# Shaping a nanobody against the OCT domain of Obg

The nanobody covered a mixed surface on the OCT domain of the GTPase Obg from Leifsonia xyli subsp. xyli: several strands, the helices beside them and the domain's acidic C-terminal end. All structures and binding outcomes here were computed predictions, and none came from an experiment.

Target sequence: PKTVDDSGFVVKVEGGSEGPVYRVLGAKPERWVAQTDFQNDEAIGYLAARLAKLGVEDQLVRVGAVAGSTVVIGRENGVVFDWEP

Starting nanobody: QVQLQESGGGLVQPGGSLRLSCAASGFNISDHAVSWVRQAPGEGREWVSSISGDGDRTFYAKSVKGRFTIARDNVKNTLYLLMDSLKSDDTAVYYCAKATYVGGVIYYSWGQGTQVTVSS

A model of the two together, with the target as the first chain:
């Protein structure tokens, strides 16, 4: 697999017997979430496109995320969604 | 097809408590991540709390941690937000939401919201 050493984010796999949660951490994805008006469909689309372009989707696959996996962006500004690759 | 309907809001004094409910239909609440989001007058929506479908993991914004509890009742297919030690800063319309990230697109389903007002 390719090295992702300058991507600006990491995906941590969190969990134990209860199943994993995939936490995305990094200055860019966390800032983008904080700036998004979730009442605005265009802003939500922009966020999704930025995350995809940064490689978040590719890294989620690499660390084992599957359909139905729970993904969290950030520690304290958590946006939480179901992952459906 | 996914529908969410919030209730339980009202006027409460600072330091008081309130329980919000969100009736869900079109999906099984036990299988999906669901969230509470609030919007104060003149501001954007602020994430409050989430519960994962798998593993029943709970998440809280820093501003509410220790005061709010997210819970669900799988039999009633209902999400709850138990709010204690309420402050005037908690005044907002509270929405429950379901978000799904599909192929580079985020899909949100929102309810109509329920008003919480904390005022002496």
């Amino acid at each position: 697999p390719k090295t992702v050493d300058d991507s600006g984010f990491v995906v941590k796999v969190e969990g134990g017997s209860e199943g994993p949660v995939y936490r995305v951490l990094g200055a860019k994805p966390e800032r983008w979430v904080a700036q998004t008006d979730f009442q605005n469909d265009e802003a939500i689309g922009y966020l999704a496109a930025r995350l995809a372009k940064l490689g978040v989707e590719d890294q989620l696959v690499r660390v084992g995320a599957v359909a139905g996996s729970t993904v969290v962006i950030g520690r304290e500004n958590g946006v939480v969604f179901d992952w459906e690759p | 097809q996914v529908q969410l309907q919030e209730s339980g809001g009202g006027l409460v004094q600072p330091g008081g408590s309130l329980r919000l409910s969100c009736a869900a239909s079109g999906f099984n609440i036990s299988d999906h991540a669901v969230s509470w989001v609030r919007q104060a007058p003149g501001e954007g929506r602020e994430w409050v709390s989430s519960i994962s479908g798998d593993g029943d993991r709970t998440f809280y914004a820093k501003s509410v941690k220790g005061r709010f509890t997210i819970a669900r009742d799988n039999v009633k297919n209902t999400l709850y937000l138990l709010m204690d030690s309420l402050k005037s800063d908690d005044t907002a319309v509270y929405y429950c939401a379901k978000a799904t990230y599909v192929g580079g697109v985020i899909y949100y389903s929102w309810g109509q919201g329920t008003q919480v007002t904390v005022s002496s």

Numbering is sequential along each chain and follows no antibody scheme. Each design made one substitution in the working design, meaning the best so far, and was compared with it.

## The three CDRs along the strands

Ser52Asp, in CDR2, was predicted to impair binding. Serine had rested against the target's Thr70, whereas the aspartate variant could not be placed reliably, so its contacts were unknown.

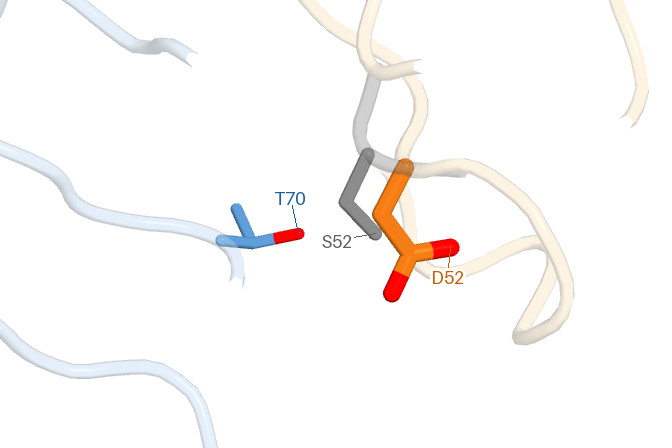
Ser52Asp beside target Thr70, with the old side chain in gray, the new one in orange and the target in blue. Dashes in these pictures mark polar contacts in a single prediction; the text follows the consensus of the predictions, so the two can differ.

His32Lys, in CDR1, also gave a predicted loss. Histidine had touched and hydrogen-bonded to the target's Asp82. Lysine might seem a natural partner for an acid, but it yielded no dependable pose, suggesting that charge could not replace the ring's geometry.

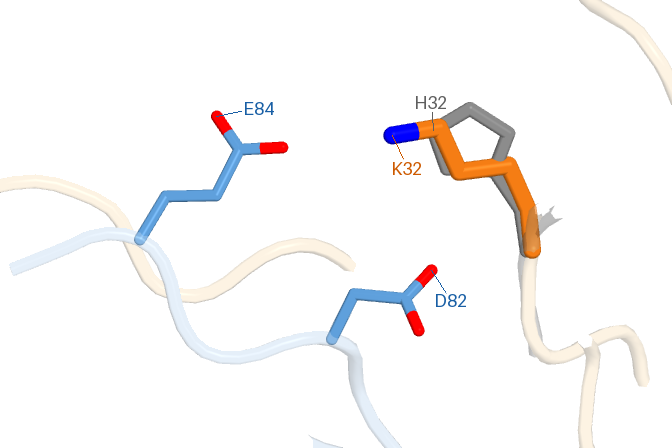
His32Lys near target Asp82 and Glu84.

With Tyr101Gln, in CDR3, the modelled interaction became much weaker. Tyrosine had lain against the target's Ala48, Glu57, Phe81 and Trp83, hydrogen-bonding to Glu57 and the Ala48 backbone. Glutamine's placement was uncertain, but it probably could not supply the same broad packing surface.

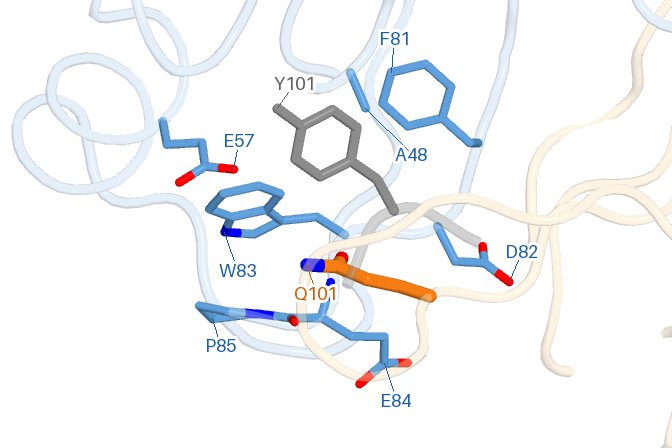
Tyr101Gln, laid onto the earlier design's pose, among target Ala48, Glu57, Phe81 and Trp83.

Val102Thr, next along CDR3, was predicted to improve binding and entered the working design. Valine had simply leaned on the target's Glu84. Threonine, similar in shape but bearing a hydroxyl, kept that contact and added a hydrogen bond to the Glu84 backbone, a plausible source of the gain. Elsewhere, binder Gly53 gained a backbone hydrogen bond to target Thr70, while binder Trp110 left target Phe38.

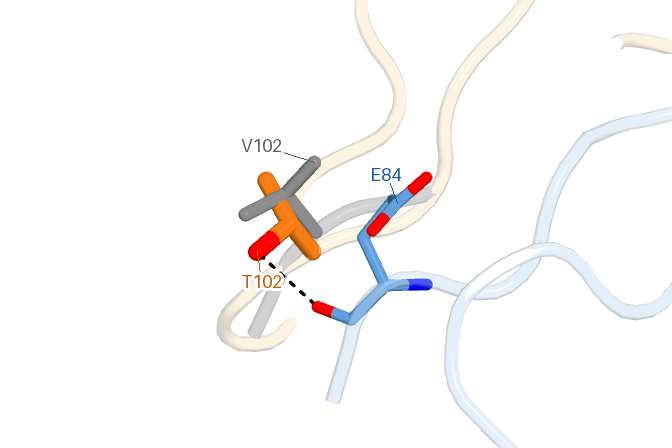
Val102Thr alongside target Glu84.

## CDR2 beside the target's loops

Asp54Phe was predicted to be tolerated, with no clear change, and was not kept. The side chain exchanged contact with target Gly19 for Gly68. Such indifference to very different chemistry suggested a peripheral position.

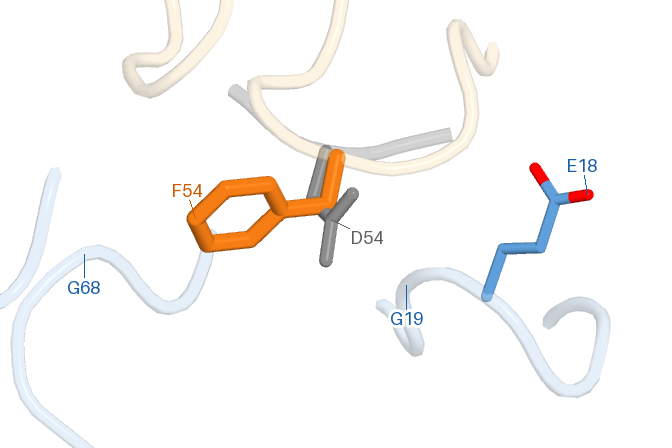
Asp54Phe with target Glu18, Gly19 and Gly68.

Ser52Arg brought a large predicted loss. Where serine had met the target's Thr70, arginine gave no trustworthy arrangement. Since both an acid and a base had fared badly here, the site probably suited a small, neutral residue.

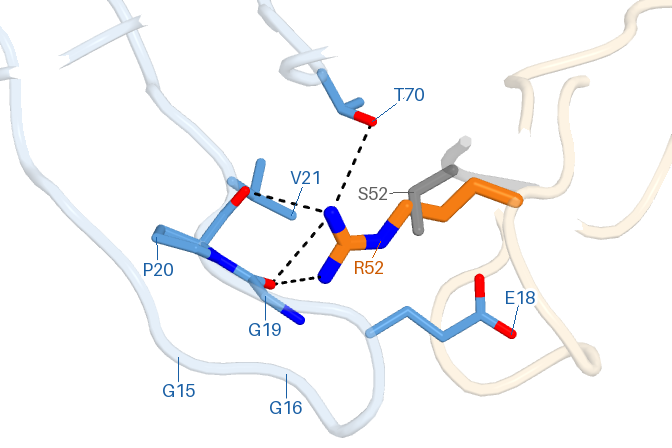
Ser52Arg near target Glu18, Pro20, Val21 and Thr70.

## CDR3 between the helices and the C-terminal strand

Gly103Arg produced a large predicted gain and joined Thr102 in the working design. Glycine had only grazed the target's Glu57 and Glu84. Arginine reached along Glu57 and Pro85 and formed a salt bridge with Asp58, on a helix. Its length and positive charge apparently engaged an acidic patch that glycine had left largely unused.

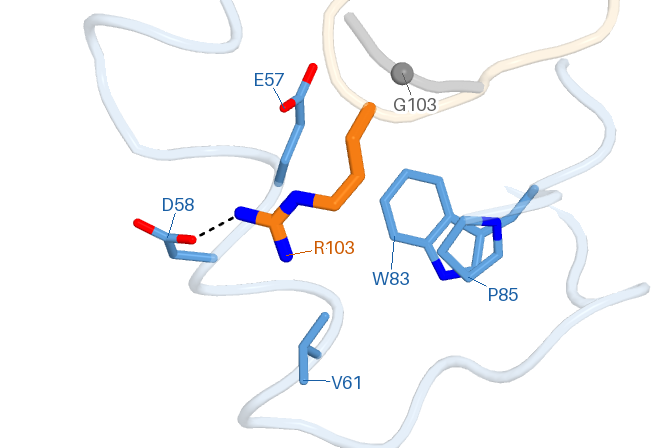
Gly103Arg with target Glu57, Asp58 and Pro85.

Tyr101Lys was predicted to be severely damaging. The tyrosine ring had contacted target Glu57, Phe81 and Trp83 while its backbone paired with Asp82 and Glu84. Lysine gave no reliable pose, so a positive charge near these acids seemed a poor exchange for the ring.

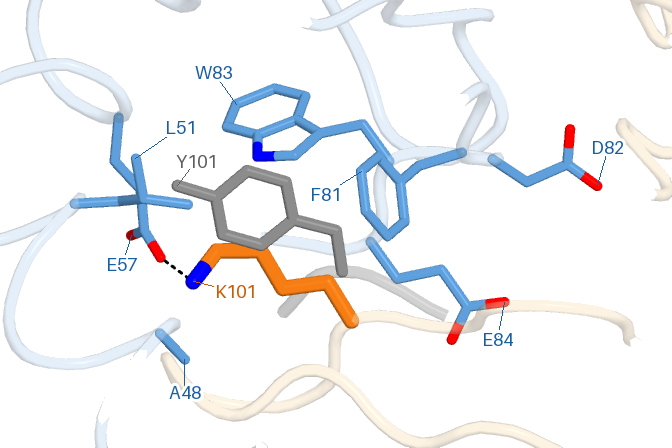
Tyr101Lys among target Glu57, Phe81 and Trp83.

Ala99Gly made the modelled interaction far weaker. The backbone hydrogen bond to the target's Asp82 survived, but contact with Phe81 disappeared along with the methyl group. Lost hydrophobic packing and a more flexible loop could both have contributed.

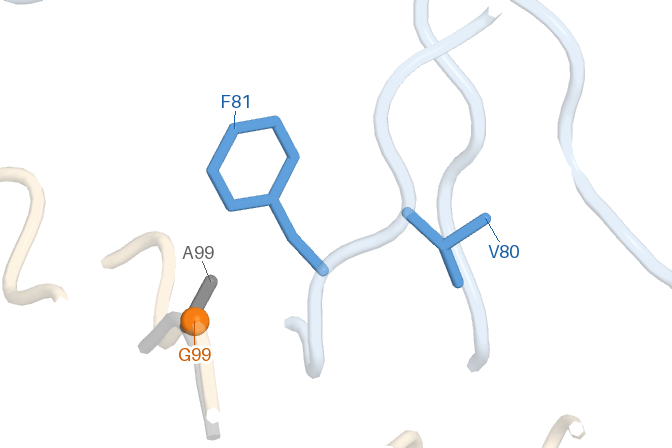
Ala99Gly next to target Val80 and Phe81.

For Tyr101Asn, the predicted loss was again large. Asparagine kept the backbone pairing, still touched target Phe81 and Trp83, and hydrogen-bonded to Glu57 instead of packing against it. These similar contacts explained little, though a small amide presumably filled the space less well than an aromatic ring.

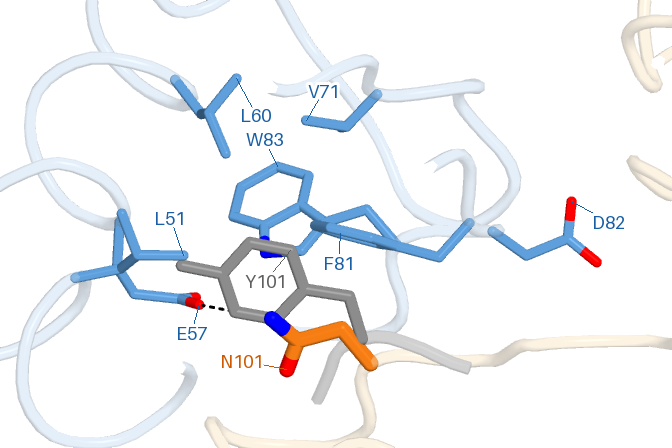
Tyr101Asn with target Leu51, Glu57, Phe81 and Trp83.

Thr102Ser was predicted to impair binding. Serine preserved the hydrogen bond to the target's Glu84 backbone and also nestled against that residue, so local contacts did not account for the loss. Binder His32 did lose its bond to Glu84, and threonine's branched shape may have helped position the loop.

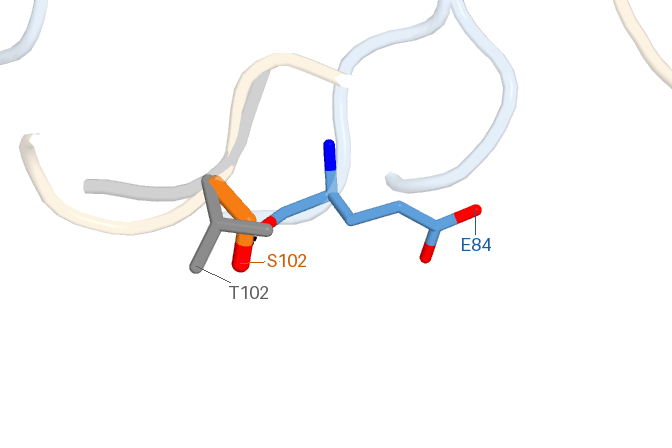
Thr102Ser beside target Glu84.

## CDR2 on the strand surface

Phe59Tyr weakened the modelled interaction sharply. Phenylalanine had touched the target's Val21 and Asn77, but tyrosine retained only Val21, and binder Gly53 lost its bond to target Thr70. Accommodating the added hydroxyl may have shifted CDR2.

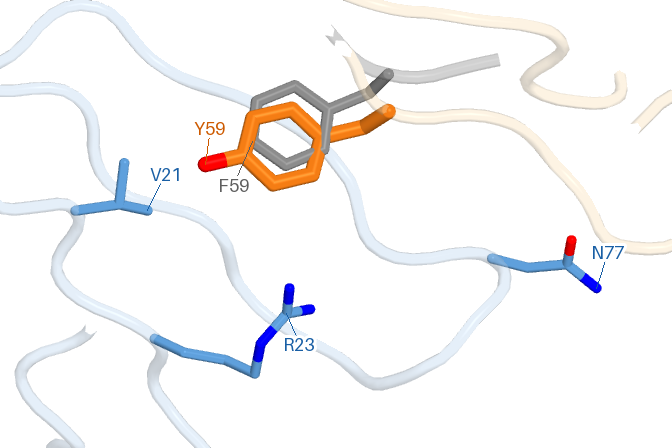
Phe59Tyr near target Val21, Arg23 and Asn77.

## CDR3 against the helices

Tyr101Glu was predicted to impair binding greatly, and the complex could not be modelled with confidence. The substitution removed the ring that had met target Phe81 and Trp83, and it probably introduced repulsion from nearby Glu57 as well.

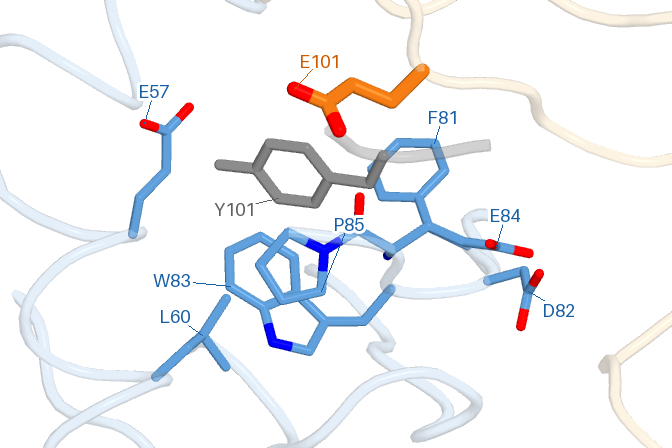
Tyr101Glu, superimposed on the earlier design's pose, with target Glu57, Phe81 and Trp83.

Arg103Gln led to a large predicted loss. Glutamine merely brushed the target's Glu57 and Glu84, giving up the Asp58 salt bridge and the Pro85 contact. That resembled the earlier glycine and suggested that polarity alone could not replace arginine's reach and charge.

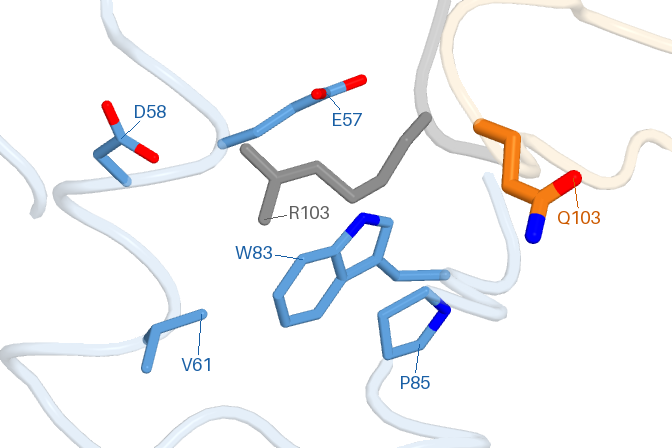
Arg103Gln with target Glu57, Asp58 and Pro85.

Ile106Val was predicted to be highly damaging. Isoleucine had covered a hydrophobic patch formed by the target's Ile44, Leu47, Ala48 and Phe81. Valine, one carbon smaller, reached only Ile44 and Phe81, probably leaving the helix face underpacked.

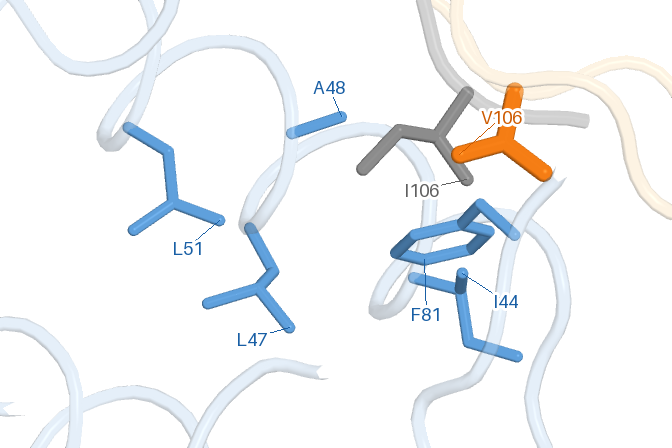
Ile106Val against target Ile44, Leu47, Ala48 and Phe81.

## CDR2 around target Thr70 and Val21

After Gly53Glu, the modelled interaction was weaker. Glutamate kept glycine's backbone bond to the target's Thr70, added further hydrogen bonding there and touched Ser69. The richer contacts did not explain the result, although confining a charged group or losing glycine's backbone freedom might have outweighed them.

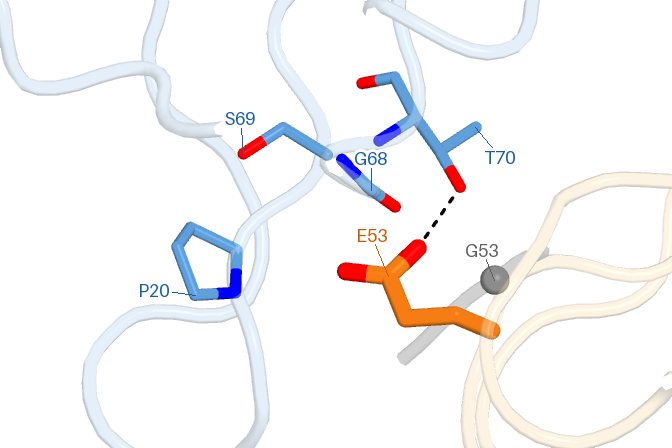
Gly53Glu beside target Gly68, Ser69 and Thr70.

Phe59Trp resulted in a large predicted loss. Tryptophan kept target Val21 and traded Asn77 for Val72 and Val80, while binder Ala33 and Asp54 came away from target Thr70 and Gly19, respectively. Tyrosine had cost those same neighboring contacts, so a larger ring probably disturbed how the loops sat.

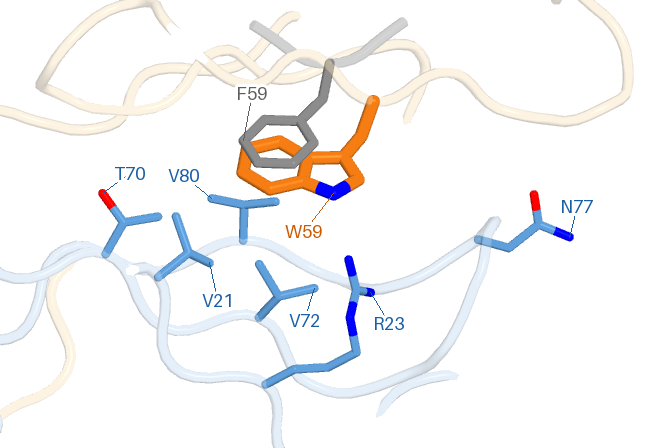
Phe59Trp among target Val21, Val72, Asn77 and Val80.

## The acidic pair, target Asp82 and Glu84

Lys98Asn, at the base of CDR3, was predicted to be very damaging. Lysine had formed salt bridges with the target's Asp82 and Glu84, whereas asparagine only hydrogen-bonded to Asp82. The shorter, neutral residue likely left these acids poorly compensated.

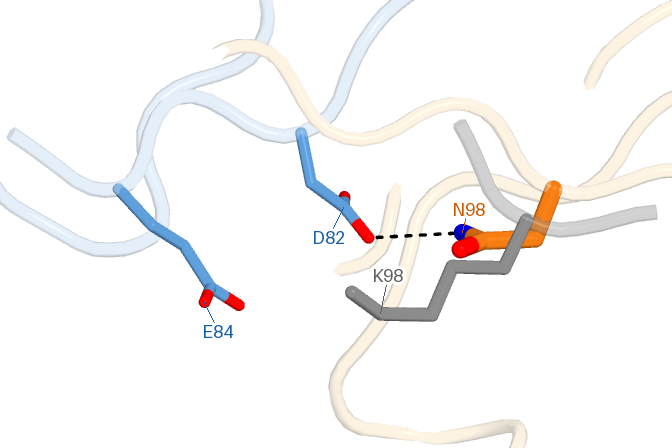
Lys98Asn facing target Asp82 and Glu84.

His32Gln, in CDR1, left the modelled interaction much weaker. Glutamine still touched the target's Asp82 but lost histidine's hydrogen bonds to Asp82 and Glu84. Together with the lysine result, this suggested that the rigid ring presented its bonding groups better than a flexible chain could.

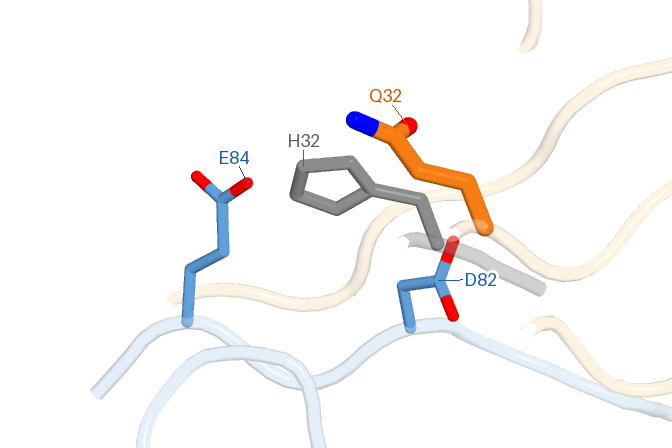
His32Gln near target Asp82 and Glu84.

## The whole interface

The best design carried Val102Thr/Gly103Arg. It showed a large predicted gain over the starting nanobody, and its interface was modelled with confidence.

Final nanobody: QVQLQESGGGLVQPGGSLRLSCAASGFNISDHAVSWVRQAPGEGREWVSSISGDGDRTFYAKSVKGRFTIARDNVKNTLYLLMDSLKSDDTAVYYCAKATYTRGVIYYSWGQGTQVTVSS

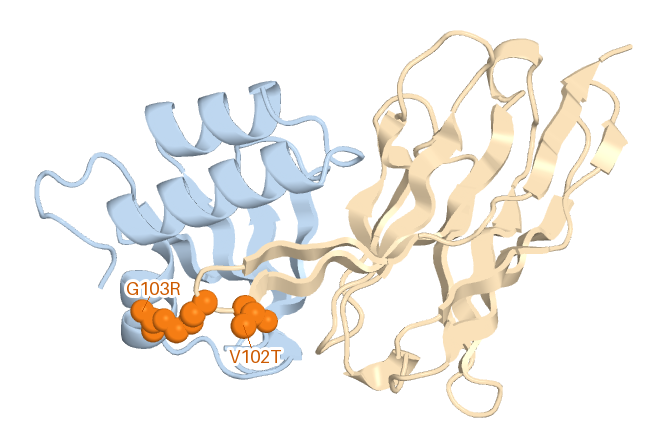
The final complex, with the target in pale blue, the binder in pale orange and the Val102Thr/Gly103Arg side chains as orange spheres.

The predictions favored a CDR3 that paired its backbone with the target's Asp82 and Glu84 and packed closely around Phe81. On the binder, that meant alanine's methyl at 99, tyrosine's ring at 101 and isoleucine's full length at 106. The surrounding acids were best met by binder His32 and Lys98 at Asp82 and Glu84, Thr102 at the Glu84 backbone, and Arg103 at Asp58. In CDR2, the preference was for small residues at 52 and 53 and phenylalanine at 59, while 54 accepted either aspartate or phenylalanine.

The predictions disfavored trimming side chains at 99, 102 or 106, replacing the rings at 32 or 101 with amides or charged chains, neutralizing 98 or 103, enlarging the ring at 59, and adding charged bulk at 52 or 53. Even on this acidic surface, added positive charge was favored only at 103, where it reached a partner without displacing a useful side chain.